Researcher: The starting design is a 77-residue minibinder against a DUF7832 domain-containing protein from Fluviicola.

Target: MASIDQANWHYGGDFPKGLPKENGGTHIGMYLNWIIDNNLLEKTFLEDSAEGIQKVKSRKITGREFLFEYCDEKLLEYFLNEEGLEFTTRYYKRLGTYMYDYDELLKGKYDSLYEIPNTWENYDLITTKITKEFEKWKSRRTKKSWQFWKK

Starting binder: DEEELEEEIELLLRLLRRIDRALEAVRNAQEFIEENGEGSEEGEEAMNELSRINDKLQEMAIKIYRRIRELEEELEQ

In silico complex, binder last:
Amino acid sequence: MASIDQANWHYGGDFPKGLPKENGGTHIGMYLNWIIDNNLLEKTFLEDSAEGIQKVKSRKITGREFLFEYCDEKLLEYFLNEEGLEFTTRYYKRLGTYMYDYDELLKGKYDSLYEIPNTWENYDLITTKITKEFEKWKSRRTKKSWQFWKK
Amino acid sequence: DEEELEEEIELLLRLLRRIDRALEAVRNAQEFIEENGEGSEEGEEAMNELSRINDKLQEMAIKIYRRIRELEEELEQ
């Protein structure tokens, strides 16, 4: 099954010495956390992971913990419902700006993106931006449909 | 000089598209190694080097996008 991103793609090579491998998944976990909070999961995956999803929604665990405990470190395409996958393909994958937004908002004084702390404060900052991009994407999708009908 | 700014933005978008294709190729190779090559010394070394390349390409993409945003802001003036 196709993968959107995985922590193990990041914690090899020049990954900062001394950081735990979980830090390679912080950006993935925050994004997946947002997917969960916005009900963009595929139905079967939601049902199979219901306990973990409830823990994320109540902030008992972070999206990074969910990624490692329930997802084998991988954000896979089949986790997402149709709307979630379409947005993620546009925003996270090819030519998407998620990593730019993550860097711009959160990197601050850190030398590496992998040093950004996995905190709810950082999650709240990045999710404000993700939600704005999601609403912008939905607005443009509606315009395209209307333009086709007018012609 | 709006025409020059628009031309630079277009060239940067074309570059960004090529970097994105390189990222896809790197990730496809990482997936191949996971499916077929884990446990070999060569597969493990390749995975580590591909992670380095992935990070470099991502850094390049971020810088290019930042430059595009700067140029778009100049056009606004």

How does it sit?

Modeller: Two binder helices make the contacts. The first lies against target Trp9, Arg94 and Leu95, while the second runs from target Gly12 and Asp14 past Tyr114 to Met99, Tyr100 and Asp103. Every structure and outcome here is computed, not measured.

Researcher: In the binder's first helix, Arg27 rests on target Trp9. What does Arg27 to His do?

Modeller: Predicted binding is about the same, so the starting design remains the running best. Histidine also lies against the tryptophan, suggesting that a small ring can replace arginine's flat end.

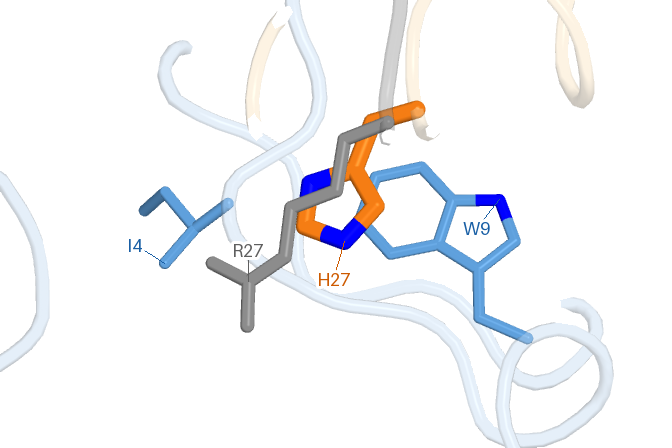
Arg27 to His near target Ile4 and Trp9, with the old side chain gray, the new one orange and target residues blue. These views use one predicted model apiece and draw its polar contacts as dashes; the text counts only contacts that most of the models share.

Researcher: In the second helix, Arg52 forms a salt bridge with target Asp14, and Ile62 touches target Met99, Tyr100 and Asp103. What about Arg52 to Asn with Ile62 to Lys?

Modeller: That mutant is predicted to bind worse and is dropped. It has no reliable modelled placement. Losing a charge pair or putting charge on a largely nonpolar patch could each be responsible.

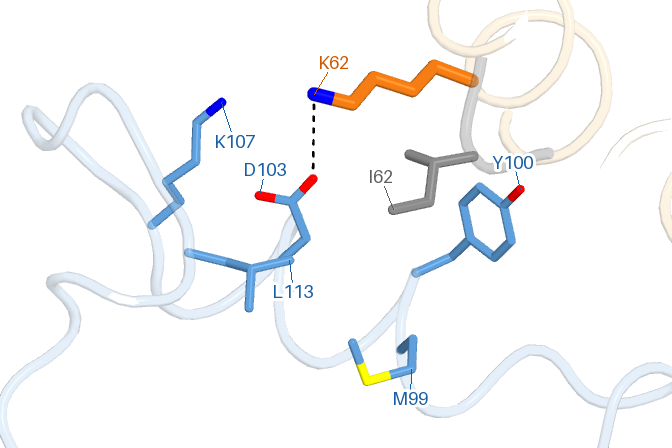
Ile62 to Lys near target Met99, Tyr100 and Asp103.

Researcher: Binder Gln58 leans on target Met99. And Gln58 to His?

Modeller: It is predicted to destabilize the complex, so Gln58 stays. Again the pose is uncertain, leaving no contacts to explain the result.

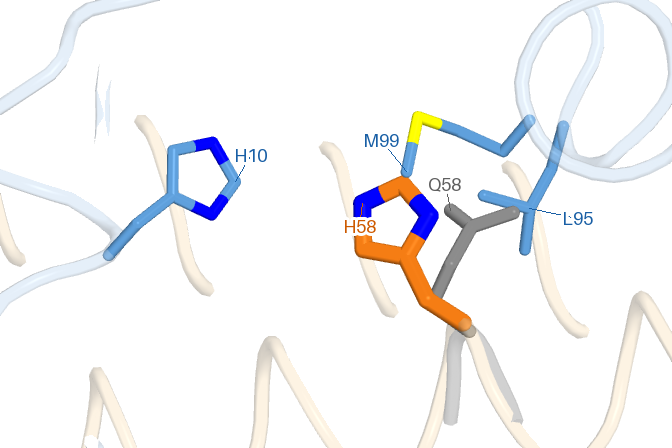
Gln58 to His near target His10, Leu95 and Met99.

Researcher: Binder Asp55 touches and hydrogen-bonds to target Tyr114. What happens with Asp55 to Asn?

Modeller: The mutant is predicted to bind better and becomes the running best. Asn55 keeps the tyrosine and also bonds to the backbone of target His10, while binder Asn54 and Gln58 gain hydrogen bonds. An amide can donate as well as accept, which probably suits this stretch better than a carboxylate.

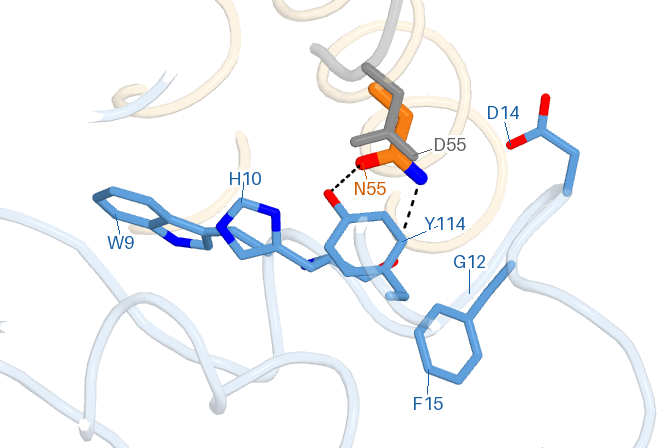
Asp55 to Asn near target His10, Asp14 and Tyr114.

Researcher: Further along that helix, Arg69 lies on target Tyr100. How does Arg69 to Val fare?

Modeller: Predicted stability hardly moves, and Arg69 is retained. Valine still reaches the ring, so nonpolar contact may be enough here.

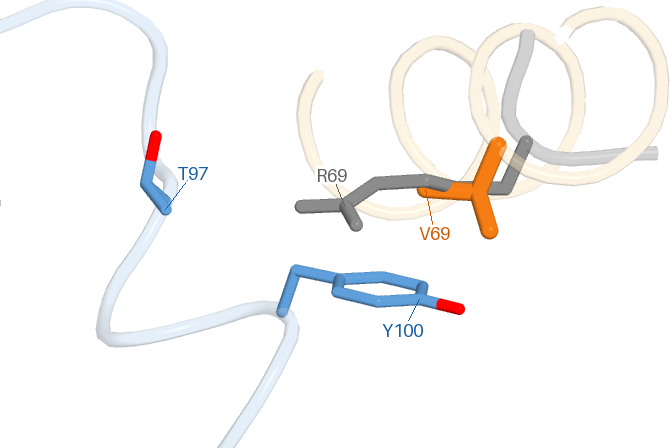
Arg69 to Val near target Thr97 and Tyr100.

Researcher: Take Arg27 to His, on target Trp9, together with Ala61 to Lys. That second-helix alanine has no lasting target contact.

Modeller: The pair is predicted to stabilize the complex, and both enter the running best. His27 stays on Trp9, and Lys61 reaches the backbone of target Arg94 with a hydrogen bond, though binder Gln58 loses its contacts. The histidine made little difference earlier, which points toward the lysine, but Lys61 is not tested alone.

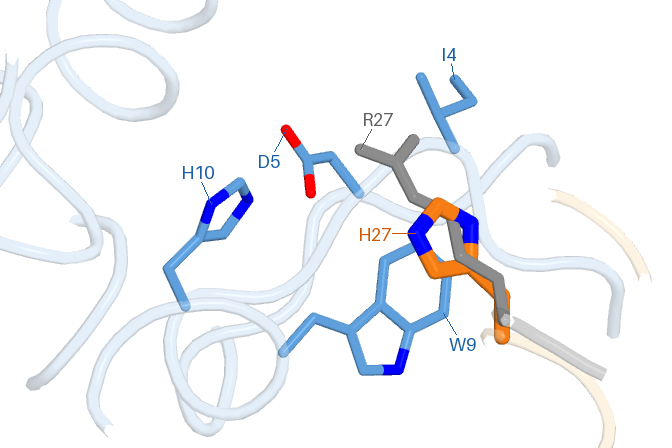
Arg27 to His near target Asp5, Trp9 and His10.

Researcher: In the first helix, Glu34 hydrogen-bonds to target Gln6 and pairs with target Lys74, though it sits near the like-charged target Asp72. What of Glu34 to Val?

Modeller: Worse binding is predicted, so the glutamate stays. Valine only grazes target Asn8, and binder Ser51 loses its bond to the backbone of target Trp9. A short nonpolar side chain seems unable to serve this polar patch.

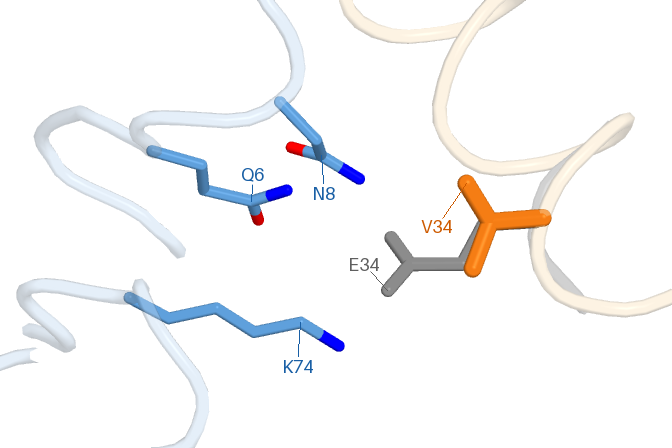
Glu34 to Val near target Gln6, Asn8 and Lys74.

Researcher: In the second helix, Asn48 shares a backbone hydrogen bond with target Gly13, and Asn54 bonds to target His10 and the backbone of Trp9. What about Asn48 to Thr with Asn54 to Met?

Modeller: This is predicted to destabilize the complex greatly, and neither is kept. Thr48 just brushes the target's glycine loop, Met54 touches Trp9 and His10 without hydrogen bonding, and binder Asn55 loses its bond to His10. The polar network appears to unravel, though the blame cannot be divided from this mutant.

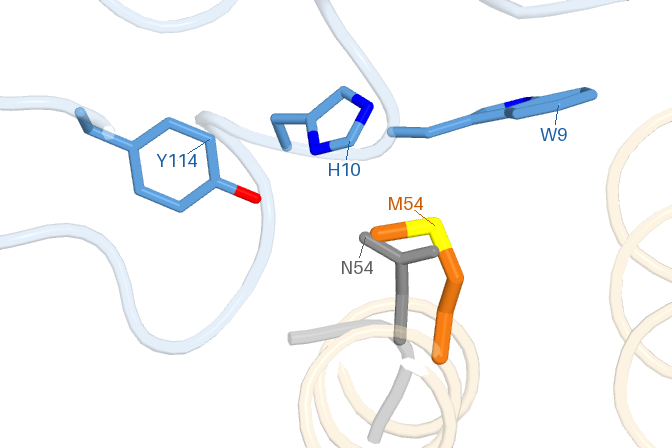
Asn54 to Met near target Trp9, His10 and Tyr114.

Researcher: Back in the first helix, Asp20 sits against target Arg94. And Asp20 to Thr?

Modeller: Predicted binding is essentially level, and the running best stands. Threonine touches both target Arg94 and Leu95, perhaps trading charge attraction for a little packing.

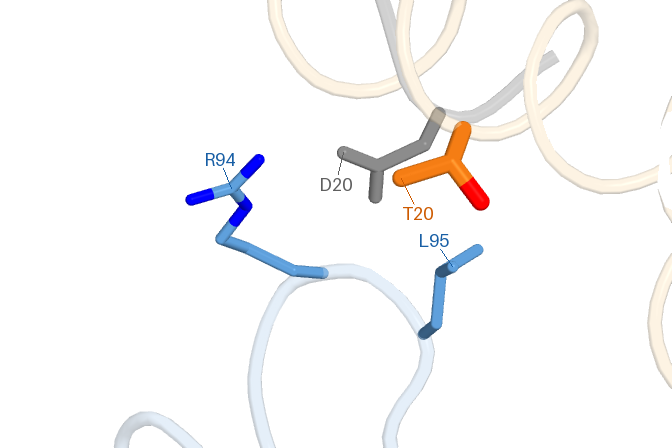
Asp20 to Thr near target Arg94 and Leu95.

Researcher: Binder Tyr65 lies against target Thr97 and Tyr100 and bonds to the backbone of Leu95 and Gly96. What does Tyr65 to Ser do?

Modeller: The complex is predicted to be about as stable, and Tyr65 is retained. Serine keeps only the Tyr100 contact, but binder Arg66 settles onto that ring and Glu34 bonds to target Asn8. Those gains may compensate, or the tyrosine may contribute less than its contacts suggest.

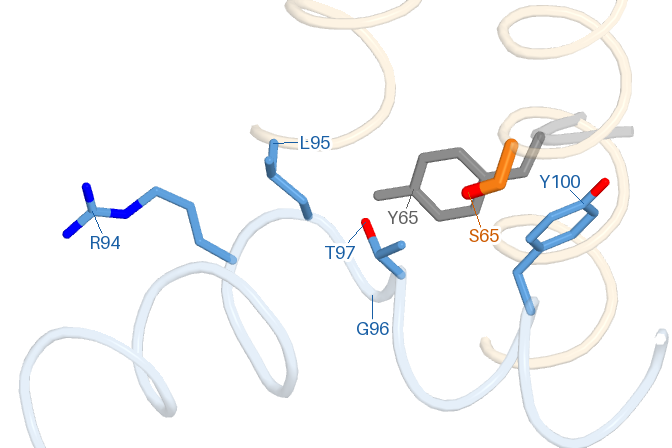
Tyr65 to Ser near target Leu95, Gly96, Thr97 and Tyr100.

Researcher: What about binder Asn54 to Met alone, where the asparagine bonds to target Trp9 and His10?

Modeller: It is predicted to bind worse and is discarded. Packing again replaces hydrogen bonding, and neighboring Asn55 loses its bond to the target His10 backbone. Methionine evidently suits this polar spot poorly, and the larger earlier drop suggests that Thr48 added a cost.

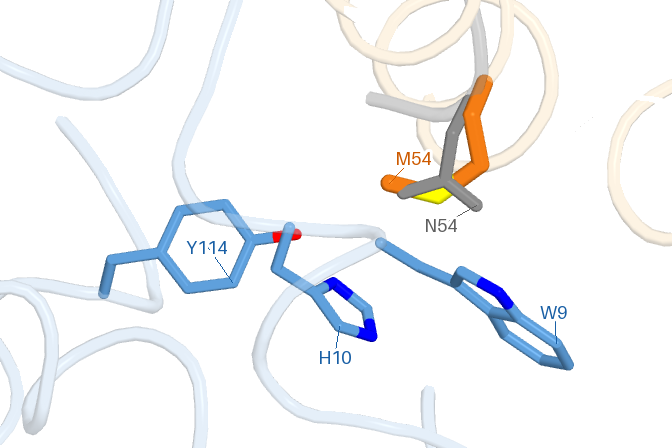
Asn54 to Met near target Trp9, His10 and Tyr114.

Researcher: First-helix Arg17 touches target Leu95. How about Arg17 to Gln?

Modeller: There is no clear shift in predicted binding, so it is not adopted. Glutamine keeps the leucine contact, and binder Asn55 gains a bond to target Asp14. The positive charge seems dispensable.

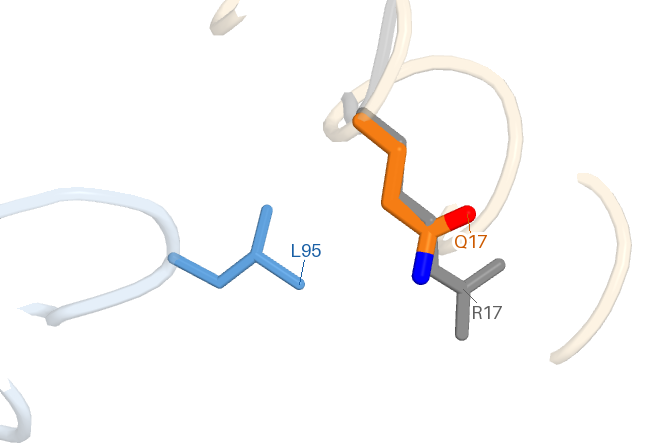
Arg17 to Gln near target Leu95.

Researcher: Binder His27 rests on target Trp9, and Arg66 forms salt bridges with target Asp103 and Glu104. What comes of His27 to Gln with Arg66 to Tyr?

Modeller: Together they are predicted to destabilize the complex, and both are dropped. Gln27 still touches Trp9, and Tyr66 lies against target Tyr100 and hydrogen-bonds to Asp103 and the Glu104 backbone. Those contacts may not repay the lost charge pairs, but binder Asn54 also loses its bond to target His10, and neither change is isolated.

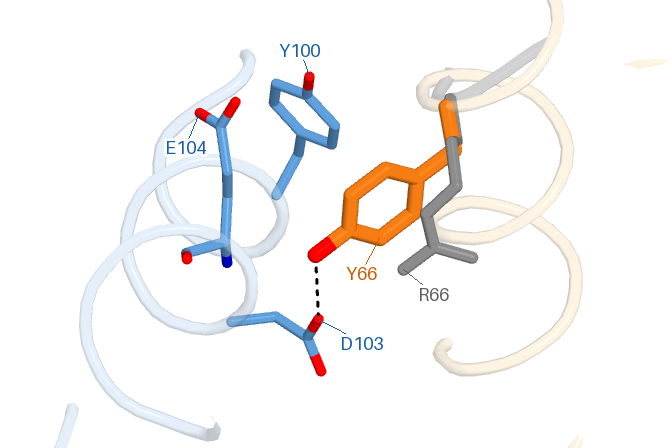
Arg66 to Tyr near target Tyr100, Asp103 and Glu104.

Researcher: First-helix Gln30 touches target Trp9 and bonds to its backbone. And Gln30 to Tyr?

Modeller: Better binding is predicted, making this the running best. Tyrosine lies against target Asn8 and Trp9 and bonds to the Asn8 backbone. Binder Glu34 also gains a bond to Asn8, although Asn54 loses its bond to target His10. The ring probably adds surface while the hydroxyl preserves a polar anchor.

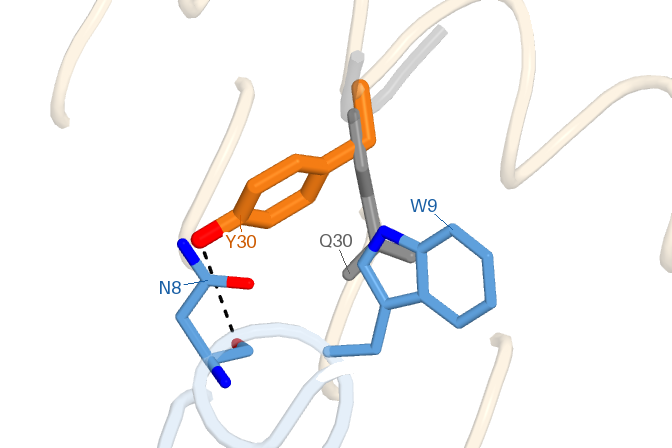
Gln30 to Tyr near target Asn8 and Trp9.

Researcher: Consider binder Asn54 to Val, Asn55 to Gln and Arg69 to Ile. Asn54 bonds to the target Trp9 backbone, Asn55 to target Tyr114 and the His10 backbone, and Arg69 touches target Tyr100.

Modeller: The mutant is predicted to bind worse, so none is kept. Val54 merely touches Trp9, Gln55 leaves Tyr114 and bonds to the target backbone at His10, Gly12 and Asp14, and Ile69 stays on Tyr100. Since valine was tolerated at 69, the asparagine changes are the likelier causes.

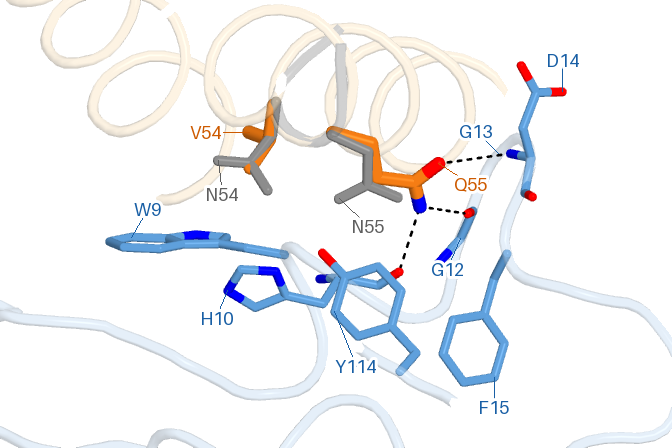
Asn54 to Val and Asn55 to Gln near target Trp9, His10, Gly12, Asp14 and Tyr114.

Researcher: First-helix Glu24 has a salt bridge to target Arg94. What about Glu24 to Asp with Arg69 to Val, on target Tyr100?

Modeller: Predicted stability is much the same, and the running best is unchanged. The shorter Asp24 finds no steady partner, while Val69 keeps the ring contact. That salt bridge appears to count for little.

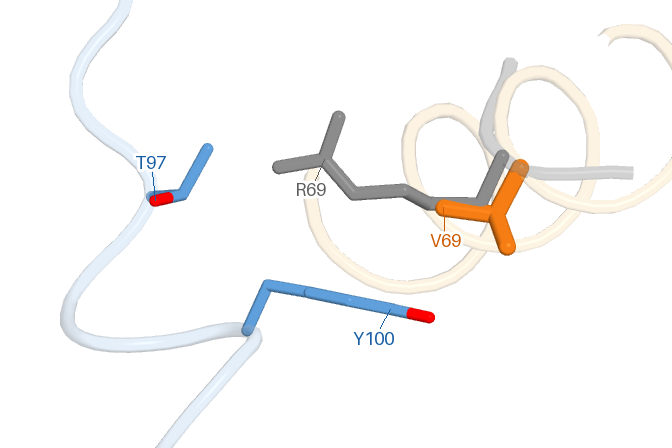
Arg69 to Val near target Thr97 and Tyr100.

Researcher: Binder Leu13 grazes target Leu95, and Asn54 bonds to the target Trp9 backbone. What do Leu13 to Ala and Asn54 to Ser do?

Modeller: They are predicted to destabilize the complex and are set aside. Ala13 loses touch with the target. Ser54 keeps the backbone bond, so that bond alone does not explain the outcome. Binder Tyr30, Asn48 and Arg52 lose polar contacts while Asp20 gains contacts, hinting at a shifted fit that either change could cause.

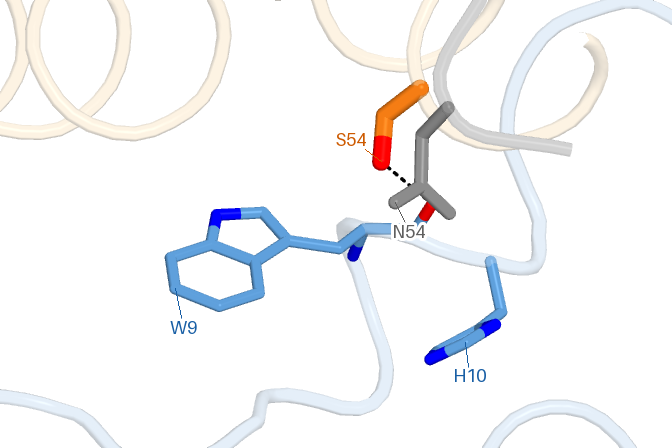
Asn54 to Ser near target Trp9 and His10.

Researcher: What about binder Arg17 to Glu, Glu24 to Asp and Tyr65 to Val? Arg17 touches target Leu95, Glu24 pairs with target Arg94, and Tyr65 lies along target Leu95, Gly96, Thr97 and Tyr100, with bonds to the backbone.

Modeller: This mutant is predicted to bind better and becomes the running best. Glu17 pairs with target Arg94, Asp24 and Asp20 pair with target Lys93, and Val65 touches target Thr97 and Tyr100. Binder Leu13 settles on target Leu95, though Glu34 loses its bridge to target Lys74. An acidic face plausibly suits this basic patch, but no single change can be credited.

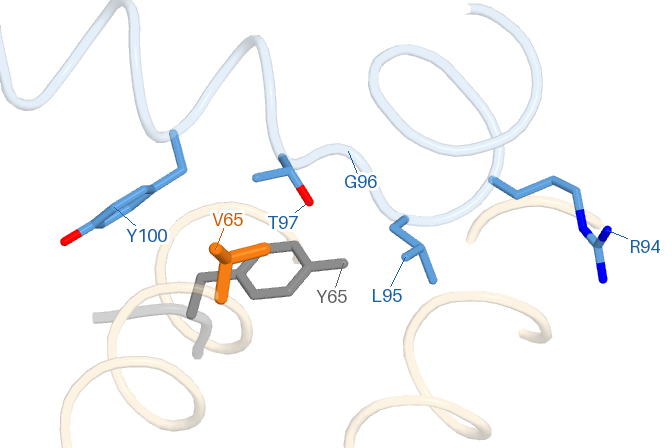
Tyr65 to Val near target Leu95, Gly96, Thr97 and Tyr100.

Researcher: Which design is best overall?

Modeller: That one, carrying Glu17, Asp24, His27, Tyr30, Asn55, Lys61 and Val65. It is predicted to bind far better than the start, with a confidently modelled interface.

Final binder: DEEELEEEIELLLRLLERIDRALDAVHNAYEFIEENGEGSEEGEEAMNELSRINNKLQEMKIKIVRRIRELEEELEQ

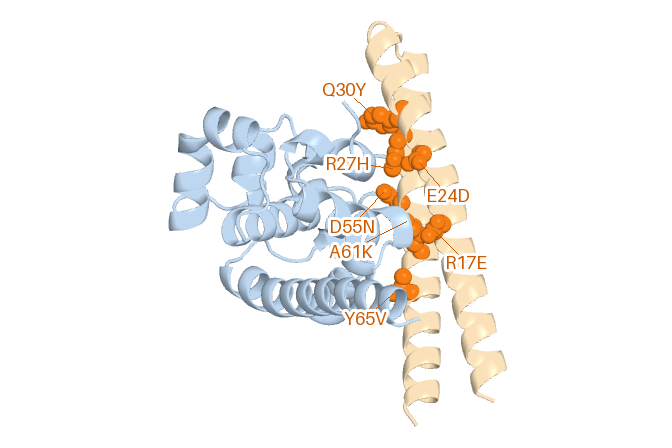
The whole final complex, with the target pale blue, the binder pale orange and side chains that differ from the start as orange spheres.

Researcher: What does this target want from a binder?

Modeller: The predictions favor hydrogen bonding along the target's Gln6 to Asp14 stretch, with asparagines at binder positions 54 and 55 and glutamate at 34. Tyrosine at 30 covers target Asn8 and Trp9 while bonding to the backbone. Less certainly, because the evidence comes from combined changes, they favor acids at 17 and 24 facing target Lys93 and Arg94, lysine at 61 reaching their backbone, Asn48 beside the glycine loop, arginines at 52 and 66 facing target acids, and isoleucine at 62 on target Met99 and Tyr100.

Binder positions 20, 27, 65 and 69 tolerate some variety. The predictions argue against nonpolar replacements at 34 and 54, histidine at 58, and a return to aspartate at 55.